The target is the bacterial hydrogenase maturation factor HypA.

Target sequence: MHEVSIAMGLIKMLEDETKKHGASRVTQVNVRIGELSACVPDSLQFAFEVATEGTVAQGAELNIEVVPAKGRCGGCDIEFHVEDAIFLCPQCNQIVSEIISGRELELTNFEAE

Starting nanobody, numbered sequentially along the chain: QVQLVESGGGLVQAGGSLRLSCAASGFRFSTYWMHWYRQAPGKEREWVAAISGGGGSTHYADSVKGRFTISRDNAKNTVYLQMNSLKPEDTAVYYCNVKKLYLDGPSEDYWGQGTQVTVSA

In silico complex, binder last:
């Protein structure tokens, strides 16, 4: 997944949403990016700054929340933080298949006028 | 799972007021834009108002601007619609809505069951 493509998709979403609300300028954009996503936050920040030129989002502040990767061990009935993309339960050392969080790639909020 | 439950609808005379509530659960309420829509019998659902996650941005359809006020209480996971100076044309089922916008897939729309508002002449 390319951060430039994500930034262009984000700008299109913002254009569509501001049109629905009758707003003409986006001032702040909040996104959630999971630790397990293919999206690098610093690269997305740069791509967004470039891609917003001439759009409703030009000059908007992009705020990125990095969401921790968490797994759930059904055998131990515990939740744990996934370190370095290693999906082992810290109690039983079984490979965990249930991922609770860490794959997010979401526009959550924006401010517009 | 996302749940939205509207309440506060009823029958009111023209010129009257009602306050609708929407109790939300199953998601990070304070993070997302919340919307009110309405649908009169035989008509398409129409957007009424929207409020940002923190409450700093509010927007209204022209037909309700100056009469309706959207607000939210993030401690109670509740969004409100204060409806003043009600007109018979405001008669509709009012729906609460949250939209989850994904950068890598289709967006998700969640709707409540709605609450009936009837404004008599």
């Amino acid at each position: 997944m390319h951060e430039v493509s994500i930034a262009m998709g984000l700008i299109k979403m913002l254009e569509d949403e501001t049109k629905k609300h009758g707003a003409s300028r986006v001032t702040q954009v909040n996104v959630r990016i999971g630790e397990l996503s293919a999206c690098v936050p610093d690269s997305l920040q740069f791509a967004f700054e470039v891609a917003t030129e001439g759009t409703v989002a030009q000059g908007a502040e992009l705020n990125i929340e990095v969401v921790p990767a968490k797994g759930r061990c059904g055998g131990c009935d515990i939740e744990f933080h996934v370190e370095d993309a290693i999906f082992l339960c810290p109690q039983c050392n079984q490979i965990v298949s249930e991922i609770i969080s860490g794959r997010e790639l979401e526009l959550t909020n924006f401010e517009a006028e | 799972q996302v749940q939205l439950v509207e309440s506060g609808g009823g029958l009111v005379q023209a010129g009257g007021s009602l306050r609708l509530s929407c109790a939300a659960s199953g998601f990070r309420f304070s993070t997302y834009w919340m919307h009110w829509y309405r649908q009169a019998p035989g008509k398409e659902r129409e957007w009424v108002a929207a409020i940002s996650g923190g409450g700093g941005s509010t927007h209204y359809a022209d037909s309700v601007k100056g009469r309706f006020t959207i607000s939210r209480d993030n401690a109670k996971n509740t969004v409100y619609l204060q409806m003043n100076s009600l007109k018979p044309e405001d008669t509709a089922v009012y729906y609460c809505n949250v939209k989850k916008l994904y950068l890598d897939g289709p967006s998700e729309d969640y709707w409540g069951q709605g609450t009936q508002v009837t404004v008599s002449a």

All structures and binding effects here are computed, not measured.

## Round 1: R28V

Binder R28, in CDR1, forms a salt bridge with target E65 and lies against target R32 despite their like charges. With valine, predicted binding is weaker. No reliable pose emerges, so lost charge pairing is only a plausible explanation.

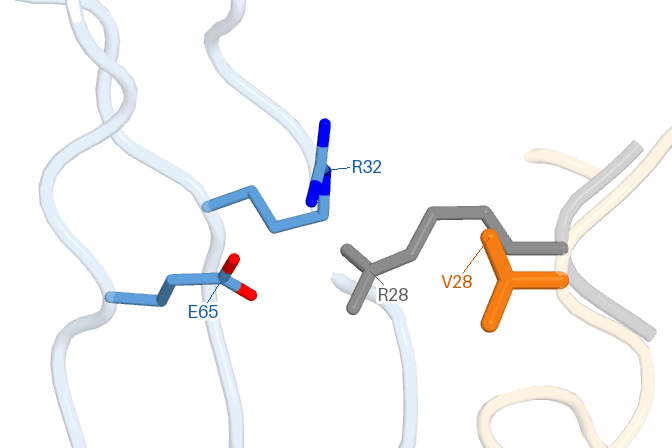
R28V near target R32 and E65, with the old side chain gray, the new one orange and target residues blue. Each close-up shows one of several predicted models, with close polar atoms joined by dashes; the discussion ignores those that don't recur across predictions.

## Round 2: G54S

G54, in the binder's CDR2, has no consistent target contact. Changing it to serine leaves predicted binding about level. The hydroxyl donates a hydrogen bond to target E111, but that is not enough to replace the parent sequence.

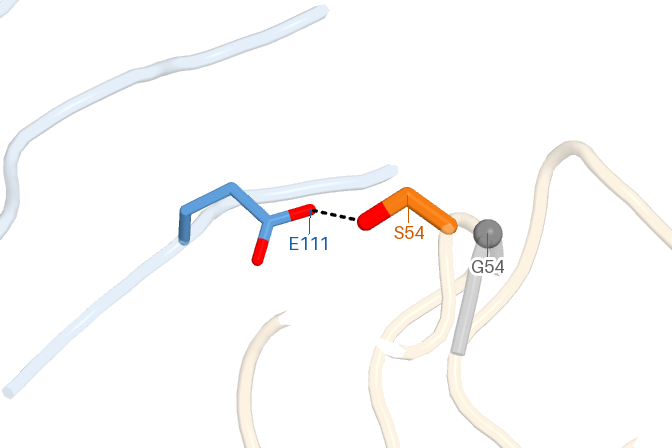
G54S beside target E111.

## Round 3: G54S and K100R

G54S returns alongside a mutation of binder K100, a CDR3 residue that only grazes target E106. Predicted binding is stronger, and both mutations enter the parent sequence.

S54 again bonds to target E111. R100 rests against target E106 and forms a salt bridge with it, though it also approaches the positive target R32. Since G54S alone was neutral, arginine's broad charged group probably helps, either by itself or together with the serine.

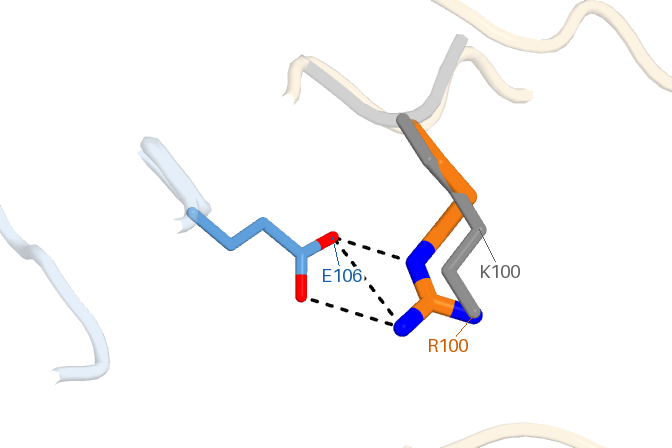
K100R beside target E106.

## Round 4: R28T

Binder R28, still paired with target E65, becomes threonine. This design is far inferior by the score. T28 makes no lasting contact, and binder T31 comes off target T108. Like valine, threonine is short and uncharged, suggesting that the position needs arginine's reach and charge.

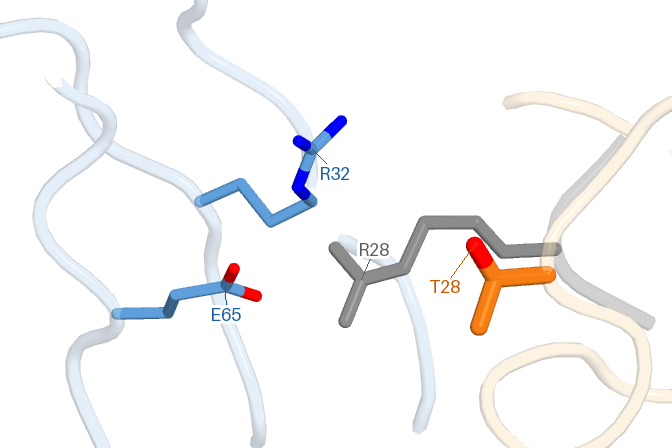
R28T with target R32 and E65.

## Round 5: H35W and S54F

Binder H35, in CDR1, sits against target H21, while S54 bonds to target E111. With both replaced by large aromatics, predicted binding is much weaker.

W35 still meets target H21, but F54 cannot bond to E111 and only brushes target N30 and N109. Binder T31, A50 and S57 also lose contacts. The added bulk may disturb the fit, though either mutation could be responsible.

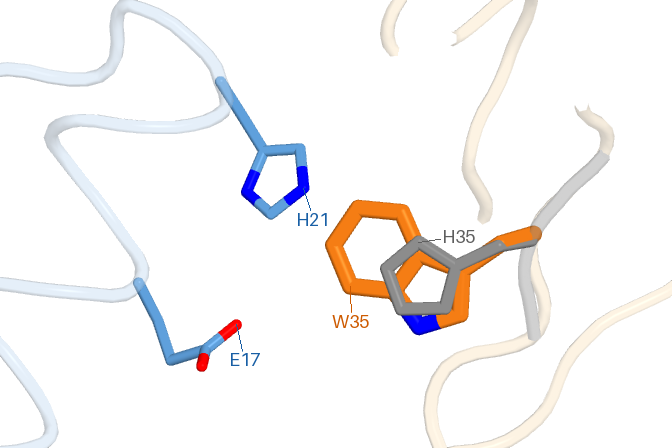
H35W near target E17 and H21.

## Round 6: T58I

Binder T58, in CDR2, makes no stable contact with HypA. The isoleucine variant is superior by the score and becomes the parent sequence. I58 does not engage the target either, and binder K99 now sits near the like-charged target K20. These contacts do not explain the gain.

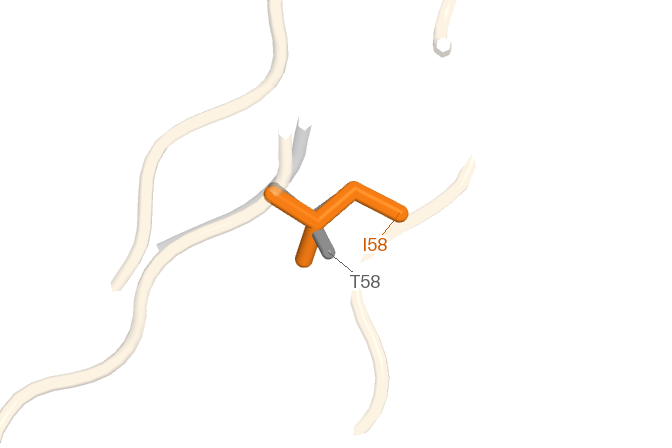
T58I, with no target residue close enough to be drawn.

## Round 7: S57N

Binder S57, in CDR2, nestles against target E111, hydrogen bonding to it through both side chain and backbone. It also bonds to the backbone of target A112. Asparagine makes predicted binding far weaker.

N57 still touches E111 and keeps the A112 bond, but the hydrogen bonds to E111 vanish. Extra packing by binder R28 and L103 does not compensate. The site seems to need the compact geometry of serine, beyond mere polarity.

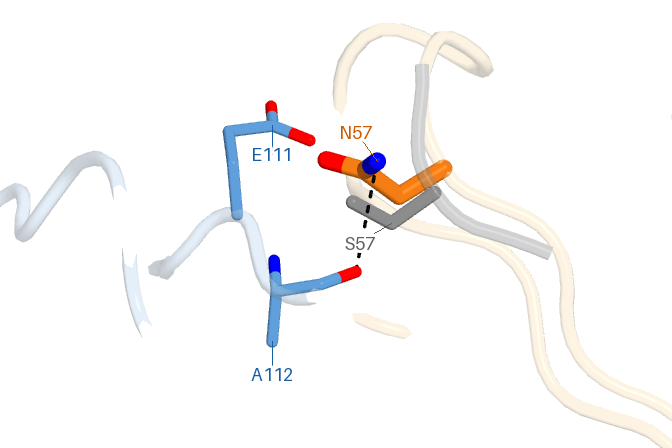
S57N with target E111 and A112.

## Round 8: Y102D

Binder Y102, in CDR3, lays its ring against target E106. With aspartate, the design is greatly inferior by the score. Its pose is too uncertain to assign contacts, but losing the ring and placing a negative charge near a glutamate could both hurt.

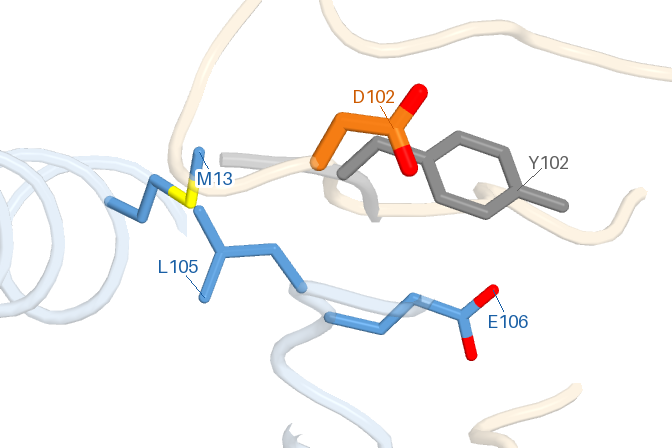
Y102D near target M13, L105 and E106.

## Round 9: G56D

G56, in the binder's CDR2, only skims target E111. Predicted binding is essentially unchanged with aspartate, and the parent sequence stays. D56 brings a like charge near E111, while binder K99 moves away from target K20. Position 56 may be peripheral enough to tolerate the repulsion.

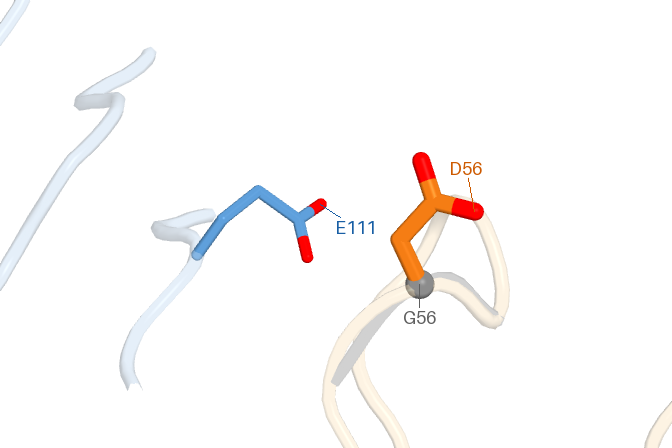
G56D beside target E111.

## Round 10: Y32R

Binder Y32, in CDR1, covers target E106 and T108 and hydrogen bonds to E106. Predicted binding is weaker with arginine.

The new side chain forms a salt bridge with E106 and still touches T108, but it no longer packs against E106, and binder T31 loses T108. The flat ring appears to be worth more than another charge pair.

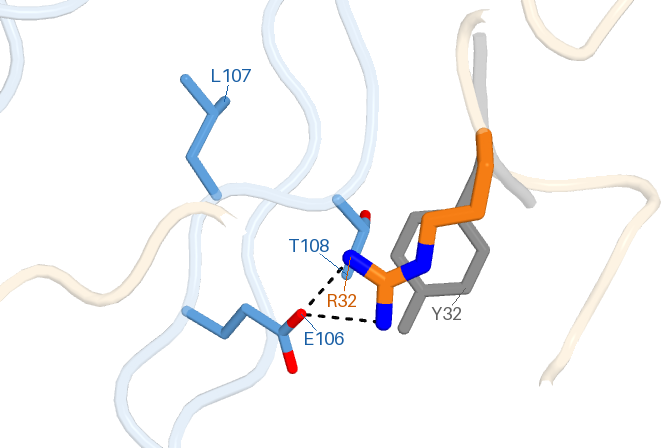
Y32R with target E106, L107 and T108.

## Round 11: G56N

Binder G56, at the fringe of target E111, now becomes asparagine. The design is roughly tied with the parent sequence by the score and is not kept. N56 hardly reaches E111 either, consistent with a tolerant edge position.

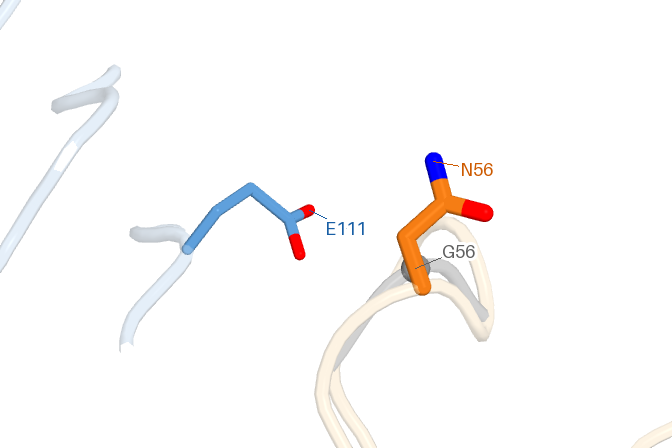
G56N beside target E111.

## Round 12: Y32T and G56R

These mutations replace binder Y32, which lies across target E106 and T108, and G56, which grazes target E111. Together they give weaker predicted binding.

R56 gains packing and a salt bridge with target E111, plus a hydrogen bond to target Q28. T32, however, loses E106 and only brushes target T108 and N109, and binder T31 loses T108. Earlier rounds make the missing ring the likelier cause, but neither mutation is tested alone.

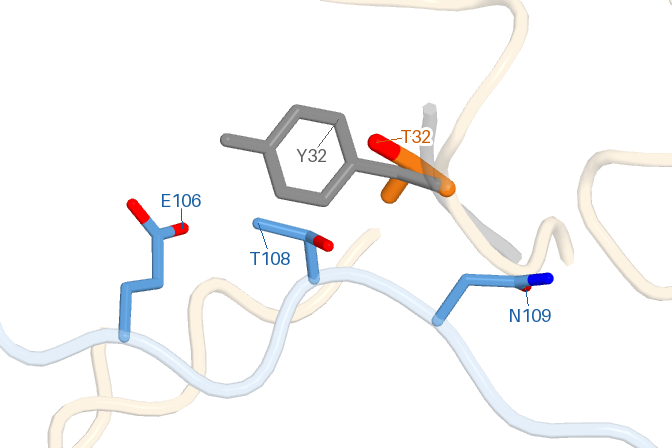
Y32T with target E106, T108 and N109.

## Round 13: T31D

Binder T31, in CDR1, leans on target T108. Aspartate gives stronger predicted binding and joins the parent sequence.

D31 makes a backbone-to-backbone hydrogen bond with target N109, although its charge lies near target E65 and binder W33 loses its N109 contacts. Because the new bond uses main-chain atoms, the benefit may come from how the loop sits against the target strand.

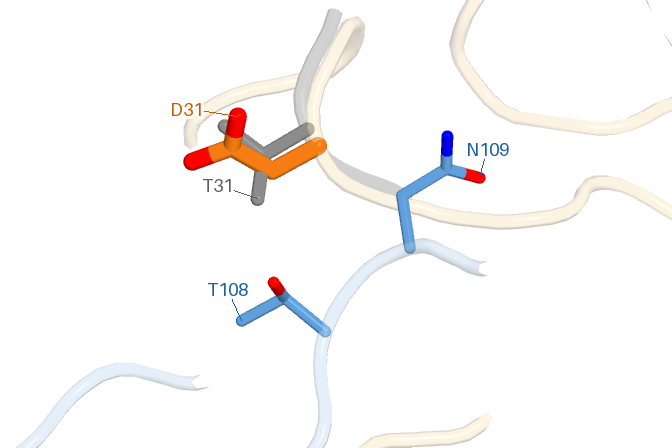
T31D with target T108 and N109.

## Round 14: Y32D

Binder Y32, still spanning target E106 and T108, becomes aspartate. The result is inferior by the score. D32 has no persistent contact, though binder D31 now touches T108. A short acidic side chain probably cannot cover this surface and may be repelled by E106.

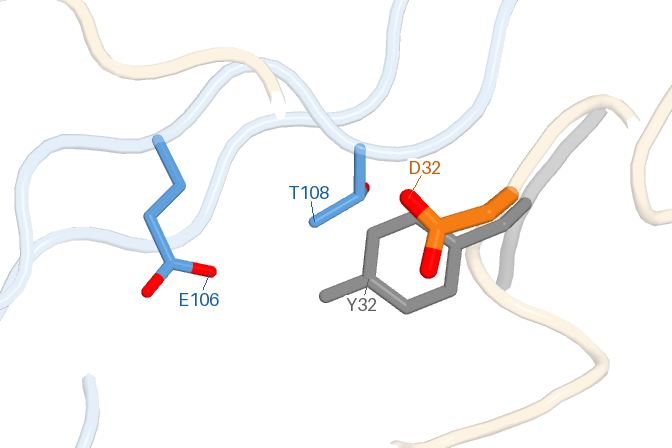
Y32D with target E106 and T108.

## Round 15: W33E and S54N

Binder W33, in CDR1, presses against target H21 and F110 and bonds to the F110 backbone, while S54 bonds to target E111. Predicted binding is far weaker for the double mutant.

N54 preserves the E111 bond, but E33 offers only a hydrogen bond to H21. Binder D31 loses its backbone bond, and H35 and H59 lose packing on target H21 and A23, respectively. Removing the indole is the likelier culprit, though the pair cannot be separated.

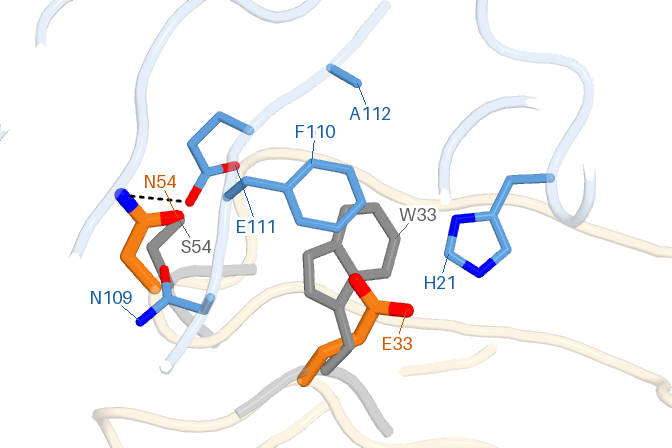
W33E and S54N with target H21, N109, F110, E111 and A112.

## Round 16: H35Y and G53D

Binder H35 touches target H21, and G53, in CDR2, bonds through its backbone to target N109. The mutated design is far inferior by the score and has no dependable pose. Tyrosine might crowd H21, or aspartate might distort the loop near target E111, but neither is isolated.

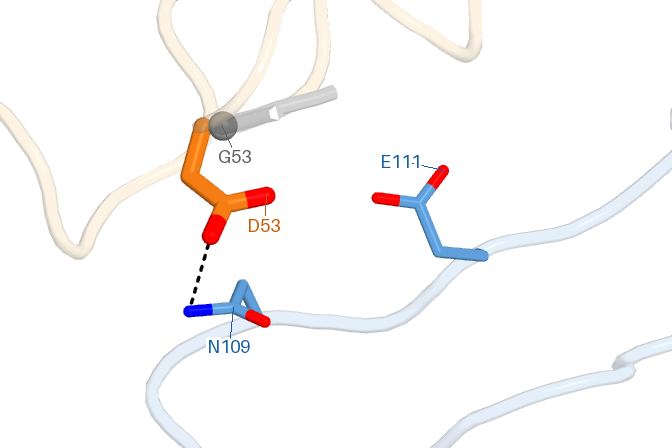
G53D near target N109 and E111.

## Round 17: Y32F

This mutation removes the hydroxyl through which binder Y32 bonds to target E106, leaving the ring that covers E106 and T108. Predicted binding is about the same, so the parent sequence keeps tyrosine.

F32 retains the packing without the hydrogen bond. Since arginine and aspartate both fared worse, the aromatic ring seems to be what matters.

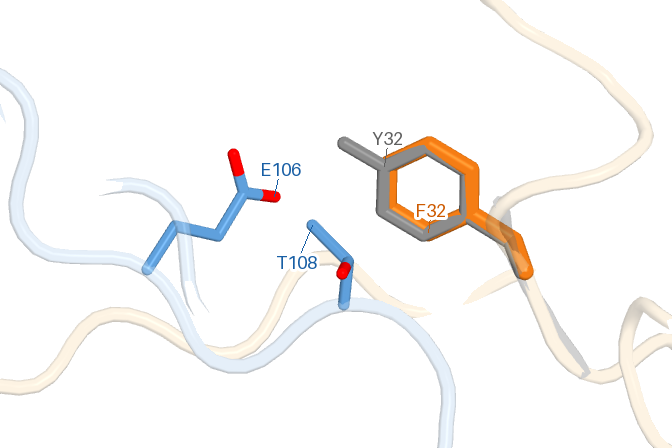
Y32F with target E106 and T108.

## What the predictions favor

The best design comes from round 13. It carries T31D, G54S, T58I and K100R, and its predicted binding is much stronger than the starting nanobody's, with a confidently modelled interface.

Final sequence: QVQLVESGGGLVQAGGSLRLSCAASGFRFSDYWMHWYRQAPGKEREWVAAISGSGGSIHYADSVKGRFTISRDNAKNTVYLQMNSLKPEDTAVYYCNVKRLYLDGPSEDYWGQGTQVTVSA

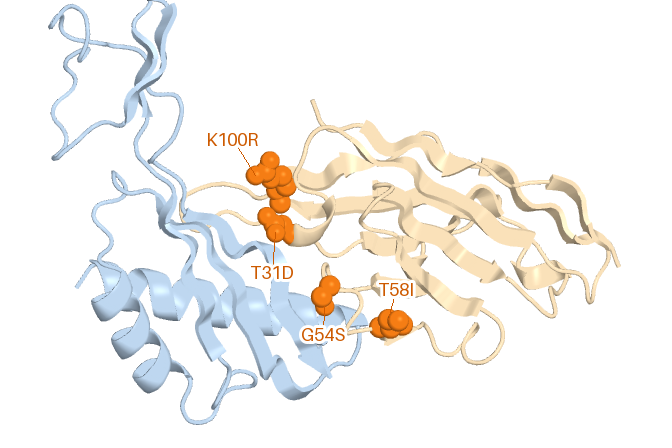
The final complex, with the target pale blue, the binder pale orange and side chains that differ from the start as orange spheres.

The predictions favor a binder that follows the target strand from L105 to E113. Binder L103, L101, D31 and W33 hydrogen bond to the backbone at target L105, L107, N109 and F110, respectively. The leucines also cover target helix residues L10, M13 and E17, while binder W33, H35, W47, A50 and H59 gather around target H21. Several of these positions were never varied, so their roles rest on the modelled structure.

On the binder, keep an aromatic ring at 32, tyrosine at 102 and probably tryptophan at 33. Arginines at 28 and 100 suit target E65 and E106, and the small serine at 57 suits E111. Aspartate at 31 and isoleucine at 58 are favored for less clear reasons, while 56 tolerates aspartate or asparagine.

Avoid shortening binder R28, enlarging S57 or putting acids at 32 or 102 near target E106. Bulkier residues at 35, 53 and 54 are suspect, though tested only in pairs. A new salt bridge or hydrogen bond does not guarantee stronger predicted binding, especially when it costs aromatic packing.